# Mutating a nanobody against cytochrome c oxidase subunit 12

The target is mitochondrial cytochrome c oxidase subunit 12 from Neurospora crassa.

Target sequence: MSDDERVTKPFKFVTGVDARFPNVNQTKHCWQNYVDYHKCILAKGEDFAPCRQFWLAYRSLCPSGWYQRWDEQREAGNFPVKLE

Starting nanobody, numbered sequentially like the target: EVQLVESGGGLVQPGGSLRLSCAASGFYFEPSYFSWVRQAPGKGLEWIGRIYSSGGTKYNPSLKSLVTISRDNSKNTLYLQMNSLRAEDTATYYCAKQNLVYIVIPNPLEGLAYWGQGTTVTVSS

Co-folded model of the target and the binder:
């Protein structure tokens, strides 16, 4: 397709601006930081200061309804990603 | 280090309302989950409800119509609003911090790692 060159550099678009897909980088970063926060605190403990960067990031990047639902899924045991 | 201090308890008439506070320190407040728990004299622990870091809440179904849990992240403080109080609501009320590494919580009293000293509410005519 005519868009193949834009797909061949997805890592660069994650760190930069791409007017065609402005929300894709935020959505990937939102989800990844949410998951990384919970993996971090499971591995290191909830008072481990370096985990806080992930918490701050997902609170900034994610709509609150998304992480509210994800919090409920984790408590219920039906979260789609293993965090251990 | 981790401290939870309840306040606002006291004597209240039946049908009255009361707001309890829980001041927190020594840990990251904003990402933490908390519960309110009560213990009537001579009785076991009764879980009242939980508040998540998002501000979302879950309540004991038998108390849901009488209580509201809230949090103020700028003051590191939790609140328990109680309405239409009755003599059976006489109890010591505790706030407790949830251990976040304990993700699945089938028993609402499990995973409460740190507790306050409690504040006593007496409902008496």
């Amino acid at each position: 397709m005519s868009d193949d060159e834009r797909v061949t550099k997805p890592f660069k678009f994650v760190t930069g601006v791409d007017a065609r897909f402005p929300n894709v980088n935020q959505t990937k970063h939102c989800w990844q930081n949410y998951v990384d926060y919970h993996k971090c605190i499971l591995a290191k403990g909830e008072d481990f200061a370096p985990c806080r960067q992930f918490w701050l990031a997902y609170r900034s990047l994610c709509p609150s309804g998304w992480y509210q639902r994800w919090d409920e899924q984790r408590e219920a045991g039906n979260f789609p990603v293993k965090l251990e | 280090e981790v401290q939870l201090v309840e306040s606002g308890g006291g004597l209240v008439q039946p049908g009255g309302s009361l707001r309890l506070s829980c001041a927190a320190s020594g840990f990251y407040f904003e990402p933490s989950y908390f519960s309110w728990v009560r213990q009537a004299p001579g009785k076991g622990l009764e879980w009242i409800g939980r508040i998540y870091s998002s501000g979302g809440t879950k309540y004991n179904p038998s108390l849901k119509s009488l209580v509201t849990i809230s949090r103020d992240n700028s003051k590191n403080t939790l609140y328990l609003q109680m309405n239409s109080l009755r003599a059976e609501d006489t109890a010591t009320y505790y706030c407790a911090k949830q251990n976040l590494v304990y993700i699945v919580i089938p028993n609402p009293l499990e995973g409460l790692a740190y507790w306050g000293q409690g504040t006593t509410v007496t409902v008496s005519s």

None of these binders has been made or tested, and all structures and binding effects are computed predictions.

## Candidate 1

In the starting binder, the first incumbent, Asn99 grazes target Glu46, while Leu100 rests on target Ile41 and Glu46 and hydrogen-bonds to the latter through its backbone. Does mutating asparagine 99 to arginine and leucine 100 to histidine make binding worse?

Result: No, the two designs are predicted to be comparable, and the incumbent stays. The candidate cannot be placed reliably on the target, so its contacts offer no explanation.

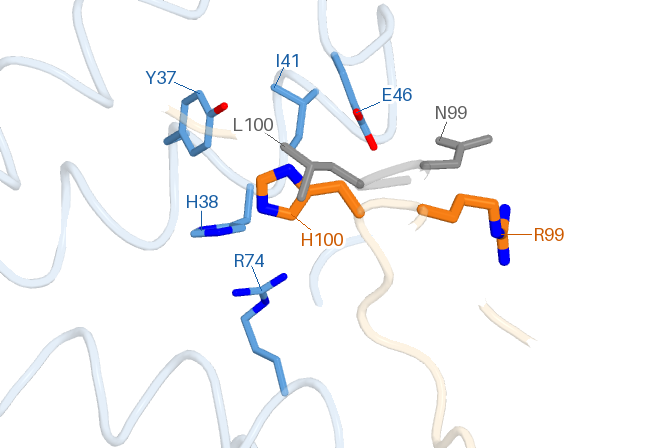
Arg99 and His100 near target Ile41, Glu46 and Arg74, with old side chains gray, new ones orange and target residues blue. Only one of the repeated predictions is pictured each time, with dashes for its possible hydrogen bonds; the discussion ignores those that don't recur across predictions.

## Candidate 2

Binder Arg50 forms a salt bridge with target Glu75, the Ser53 backbone hydrogen-bonds to target Arg59, and Ser54 lies against target Tyr67 and Gln68. Is binding tighter or looser after mutating arginine 50 to glutamine, serine 53 to arginine and serine 54 to leucine?

Result: Looser, by prediction, so the incumbent stays. The modelled placement is uncertain, but removing a salt bridge and adding positive charge near target Arg59 could both hurt.

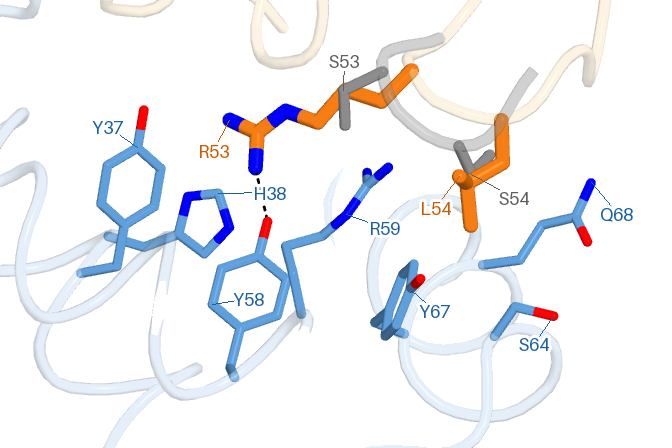
The new Arg53 and Leu54, with target Arg59, Tyr67 and Gln68.

## Candidate 3

Binder Glu30 pairs with target Arg52 and leans on Trp55. Binder Ser54 meets target Tyr67 and Gln68, while Gly56 has no lasting contact. Is mutating glutamate 30 to aspartate, serine 54 to aspartate and glycine 56 to arginine an improvement?

Result: Yes, a large predicted improvement, and this becomes the incumbent. Asp30 keeps the old contacts, and Asp54 hydrogen-bonds to target Gln68. Arg56 bonds to the target's Gln68 backbone and forms salt bridges with its Asp71 and Glu72. Matching this acidic helix plausibly outweighs the loss of the bonds from binder Arg50 and Ser53, though no mutation is tested alone.

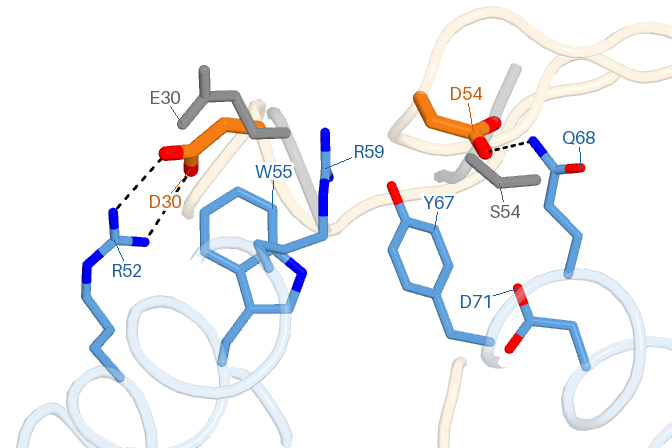
The new Asp30 and Asp54, with target Arg52, Trp55, Tyr67 and Gln68.

## Candidate 4

In the binder's CDR3 loop, Gln98 brushes target Glu46, Ile103 rests on target Arg74, and Asn107 has no stable partner. How well does it bind after mutating glutamine 98 to arginine, isoleucine 103 to leucine and asparagine 107 to serine?

Result: About as well as before, by prediction, and the incumbent stays. Arg98 and the Leu103 backbone both engage target Glu75. However, Arg98 approaches the positive target Arg74, and binder Arg56 and Lys58 lose salt bridges, so the effects may cancel.

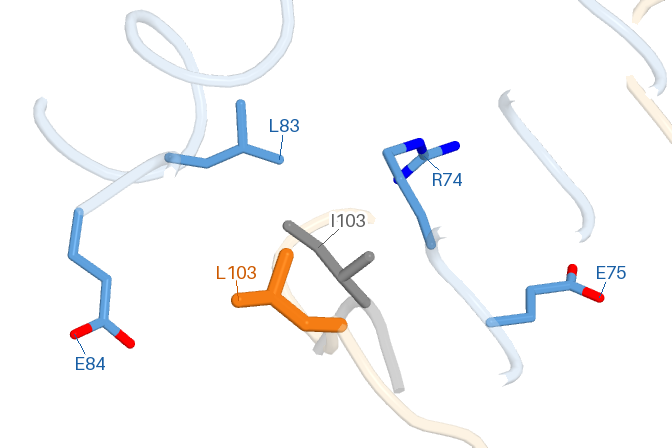
Isoleucine 103 to leucine, beside target Arg74 and Glu75.

## Candidate 5

Binder Ser32 grazes target Glu46, Arg56 engages target Gln68, Asp71 and Glu72, and Ile103 lies on target Arg74. Is binding enhanced by mutating serine 32 to arginine, arginine 56 to methionine and isoleucine 103 to asparagine?

Result: No, predicted binding is diminished, and the candidate is dropped. Arg32 pairs with target Glu46 and Asp47, and Asn103 hydrogen-bonds to target Arg74 and Glu75. But uncharged Met56 cannot keep the arginine's salt bridges, and binder Asp30 loses its own with target Arg52. Either loss could contribute.

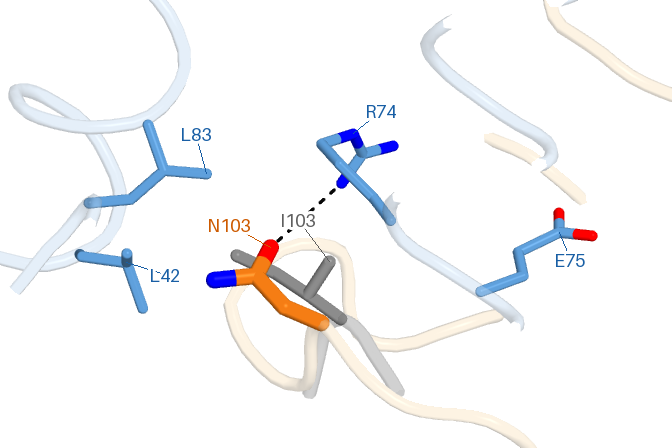
Isoleucine 103 to asparagine, with target Leu42, Arg74 and Glu75.

## Candidate 6

Binder Asn99 only skims target Glu46. Which way does binding move on mutating asparagine 99 to aspartate?

Result: Downward, in the prediction, so the incumbent stays. Asp99 puts negative charge beside target Glu46, and binder Tyr28, Tyr33 and Asp54 lose contacts. Repulsion may shift this particular binder on the target.

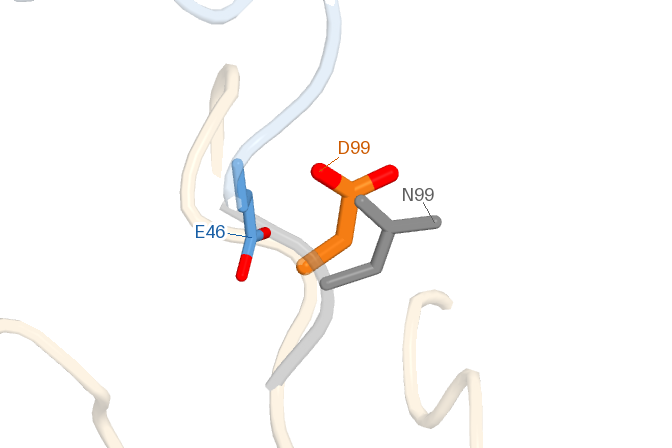
Asparagine 99 to aspartate, beside target Glu46.

## Candidate 7

Binder Ile103 sits against target Arg74. Does mutating isoleucine 103 to glutamine make binding worse?

Result: No, it is predicted to be slightly better, and this becomes the incumbent. Gln103 lies against target Gly77. A long, neutral polar side chain may suit the end of this charged helix, although that contact alone explains little.

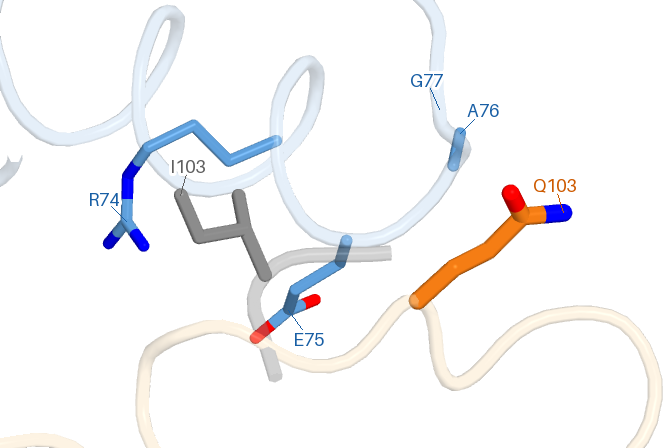
Isoleucine 103 to glutamine near target Arg74 and Gly77, with the old binder laid onto the new pose.

## Candidate 8

Binder Pro31 rests on target Trp55, Asn99 brushes target Glu46, and Glu110 has no lasting contact. Is binding tighter or looser after mutating proline 31 to isoleucine, asparagine 99 to aspartate and glutamate 110 to aspartate?

Result: Tighter, by prediction, and all three mutations carry forward. Ile31 spans target Trp55 and Glu46, while Asp110 stays out of contact. Asp99, unfavorable alone, still sits near the negative target Glu46. Broader packing by Ile31 may compensate, but its effect is not isolated.

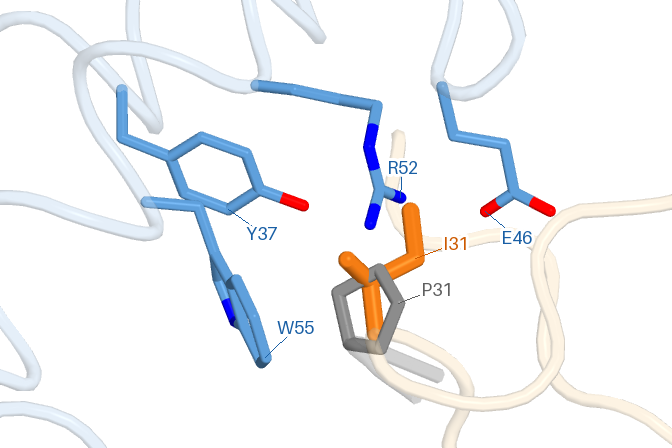
Proline 31 to isoleucine, with target Glu46 and Trp55.

## Candidate 9

Binder Val101 touches target Leu42. Is mutating valine 101 to threonine an improvement over the incumbent?

Result: Yes, a predicted improvement, and it is kept. Threonine has valine's branched shape and still meets target Leu42, while binder Leu100 leaves target Ile41. A hydroxyl might suit a partly exposed position, but the contacts do not explain the gain.

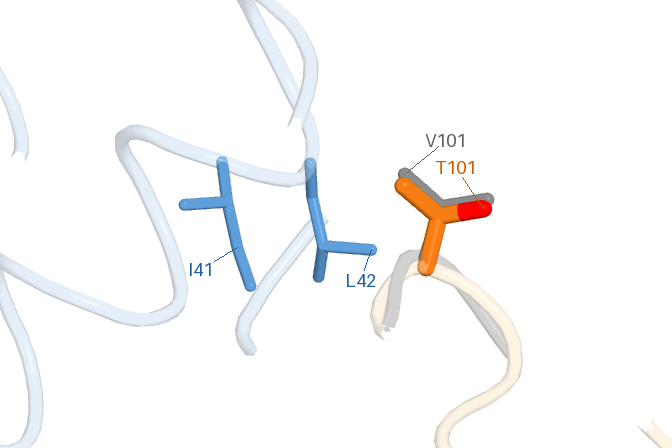
Valine 101 to threonine, beside target Ile41 and Leu42.

## Candidate 10

Binder Leu100 holds target Glu46 through packing and a backbone hydrogen bond, Val104 meets target Gly77, and Pro106 grazes target Glu75. How well does the nanobody bind after mutating leucine 100 to valine, valine 104 to lysine and proline 106 to asparagine?

Result: Less well, by prediction, so the incumbent stays. Val100 reaches target Ile41 and Arg74, Lys104 makes backbone bonds with target Arg74 and Glu75, and Asn106 finds no partner. Binder Asp30, Arg56 and Lys58 lose contacts, suggesting that CDR3 gains at the other loops' expense.

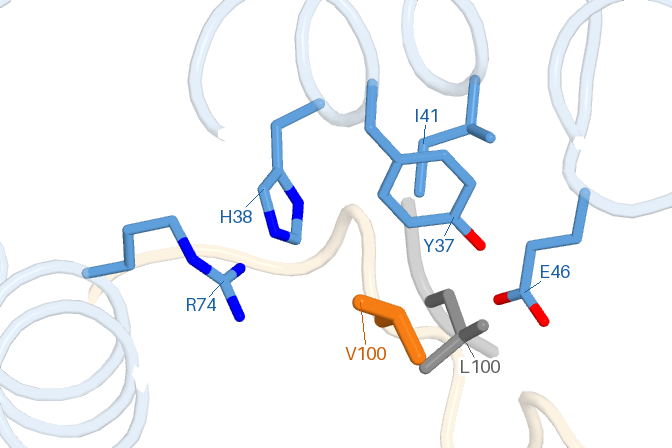
Leucine 100 to valine, with target Ile41, Glu46 and Arg74.

## Candidate 11

Binder Tyr28 lies against target Asp47 and Arg52, Ser32 skims target Glu46, and Leu109 has no stable contact. Is binding enhanced by mutating tyrosine 28 to phenylalanine, serine 32 to alanine and leucine 109 to phenylalanine?

Result: No, predicted binding is essentially unaltered, and the incumbent stays. Phe28 rests on target Ala49 and Arg52, suggesting that the ring can serve without its hydroxyl. Ala32 and Phe109 do not engage the target, and contacts elsewhere are both gained and lost.

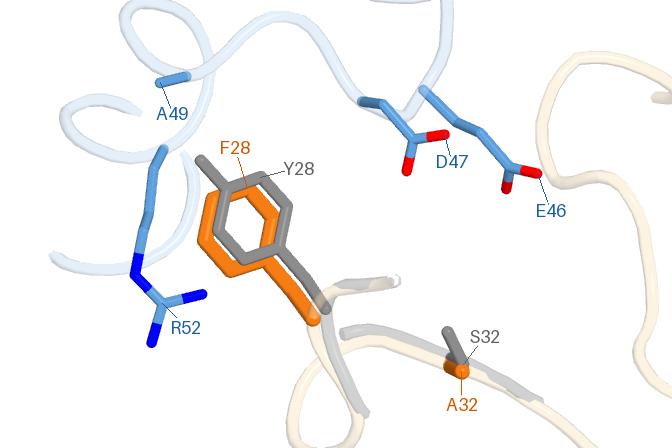
The new Phe28 and Ala32, with target Glu46, Asp47, Ala49 and Arg52.

## Candidate 12

Neither Phe34 nor Asn107 of the binder touches the target consistently. Which way does binding move on mutating phenylalanine 34 to leucine and asparagine 107 to serine?

Result: No real change is predicted, and the incumbent stays. Both new residues also lack target partners, which probably explains the tolerance despite some shifted contacts elsewhere.

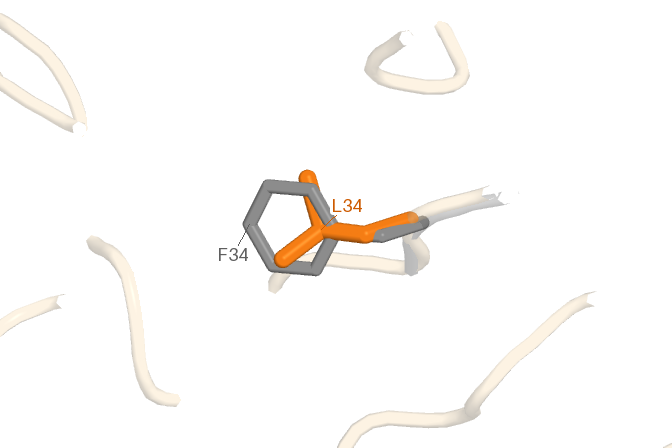
Phenylalanine 34 to leucine, with no target residue close enough to draw.

## Candidate 13

Binder Asp54 hydrogen-bonds to target Gln68. In the incumbent, Gln103 now lies on target Leu42 and Arg74, hydrogen-bonding to that arginine and, backbone to backbone, to target Glu75. Does mutating aspartate 54 to tryptophan and glutamine 103 to glutamate make binding worse?

Result: Yes, far worse in the prediction, and the candidate is dropped. Glu103 forms a salt bridge with target Arg74, and Trp54 covers target Tyr67, Gln68 and Asp71. Binder Arg56 trades its packing and backbone bond at target Gln68 for a different hydrogen bond. Tryptophan may crowd it, although Glu103 could share responsibility.

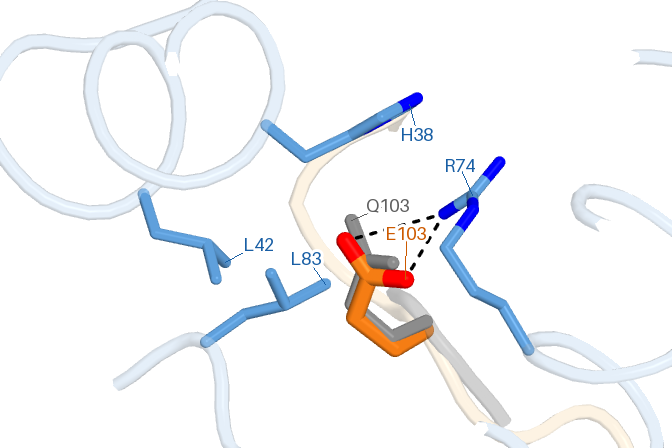
Glutamine 103 to glutamate, with target His38, Leu42 and Arg74.

## Candidate 14

Binder Ser32 makes only glancing contact with target Glu46. Is binding tighter or looser after mutating serine 32 to arginine?

Result: Much looser, by prediction, so the incumbent stays. Arg32 forms salt bridges with target Glu46 and Asp47, yet binder Tyr28 leaves that aspartate and binder Arg56 loses bonds to target Gln68 and Glu72. As may also happen in candidate 5, the long side chain seems to find partners by disturbing the wider fit.

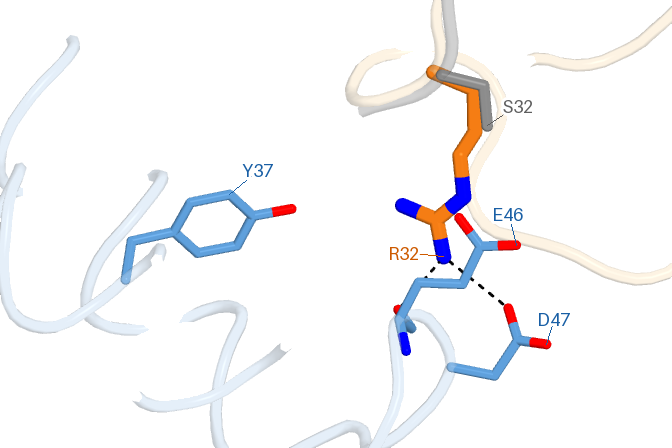
Serine 32 to arginine, with target Tyr37, Glu46 and Asp47.

## Candidate 15

Binder Pro106 brushes target Glu75, and Leu109 has no lasting contact. Is mutating proline 106 to arginine and leucine 109 to phenylalanine an improvement?

Result: Yes, a predicted improvement, and this becomes the incumbent. Arg106 hydrogen-bonds to the backbone of target Ala76, although binder Arg56 and Gln103 lose bonds to target Glu72 and Glu75, respectively. Arginine may suit the free carbonyls at a helix's end. Phe109 stays out of contact, but an indirect contribution remains possible.

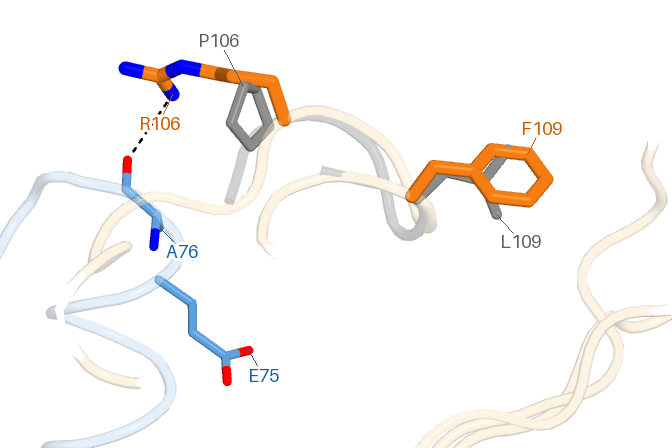
The new Arg106 and Phe109, with target Glu75 and Ala76.

## Candidate 16

Binder Ile31 nestles against target Glu46 and Trp55. How well does the nanobody bind after mutating isoleucine 31 to tyrosine?

Result: Far less well, by prediction, and the incumbent stays. Tyr31 hydrogen-bonds to target Arg52 and presses against it and Trp55. Binder Tyr28 and Asp30 lose their hold on that patch, suggesting that the large ring displaces neighbors that proline and isoleucine leave in place.

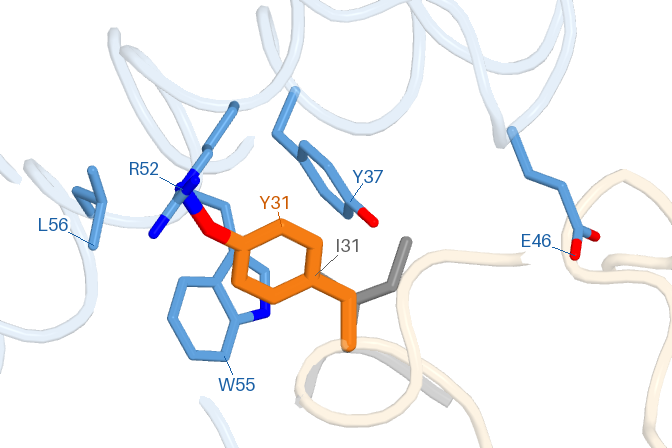
Isoleucine 31 to tyrosine, with target Glu46, Arg52 and Trp55.

## Candidate 17

Binder Ser32 still just reaches target Glu46. Is binding enhanced by mutating serine 32 to alanine?

Result: No, predicted binding is essentially unaltered, and the incumbent stays. Ala32 has no stable contact. Binder Arg56 and Lys58 gain salt bridges with target Glu72, while binder Ile31 and Val104 lose some packing. Small size seems to matter more here than the hydroxyl.

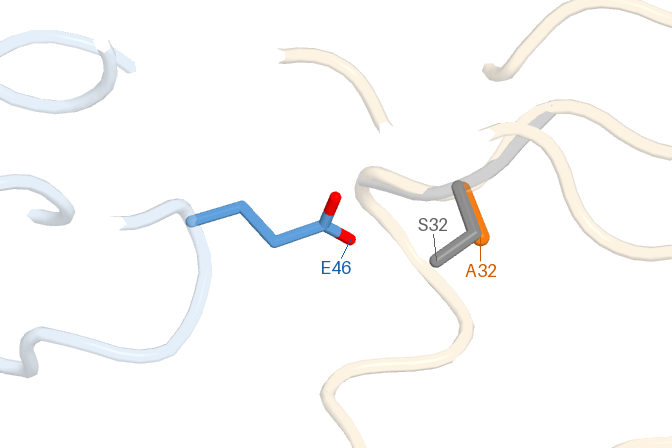
Serine 32 to alanine, beside target Glu46.

## Which design comes out best?

Candidate 15 is the overall best, predicted to bind far better than the starting nanobody, with a confidently modelled interface. It accumulates the mutations of candidates 3, 7, 8, 9 and 15, giving Asp30, Ile31, Asp54, Arg56, Asp99, Thr101, Gln103, Arg106, Phe109 and Asp110.

Final sequence: EVQLVESGGGLVQPGGSLRLSCAASGFYFDISYFSWVRQAPGKGLEWIGRIYSDGRTKYNPSLKSLVTISRDNSKNTLYLQMNSLRAEDTATYYCAKQDLTYQVIRNPFDGLAYWGQGTTVTVSS

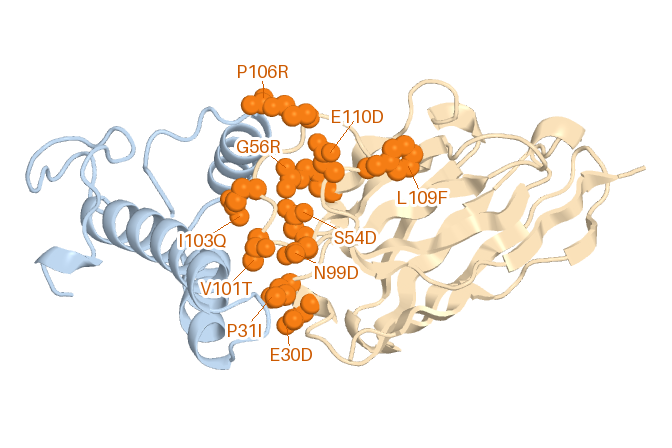
The final complex, with the target pale blue, the binder pale orange and side chains that differ from the start as orange spheres.

## What does this target want from a binder?

In CDR1, the predictions favor an aromatic ring at 28 and an acid at 30 against target Arg52, a medium-sized hydrophobic side chain at 31 against target Trp55, and a small residue at 32.

In CDR2, they favor small polar residues at 53 and 54 for target Arg59 and Gln68, arginine at 56 for target Gln68 and Asp71, and Tyr52 and Lys58 for target Glu75.

In CDR3, the favored design holds target Glu46 with Lys97 and the Leu100 backbone. It sets threonine at 101 against target Leu42 and neutral glutamine at 103 against target Arg74, while binder Val104, Ile105 and Arg106 follow the target from Glu75 to Gly77.

The predictions disfavor tyrosine at 31, arginine at 32 and, less certainly, bulk at 54 or loss of the charge at 56. Binder Asp99 is unfavorable alone, even though it survives in combination. Above all, a new salt bridge or hydrogen bond is no guarantee of better predicted binding when it unsettles the contacts around it.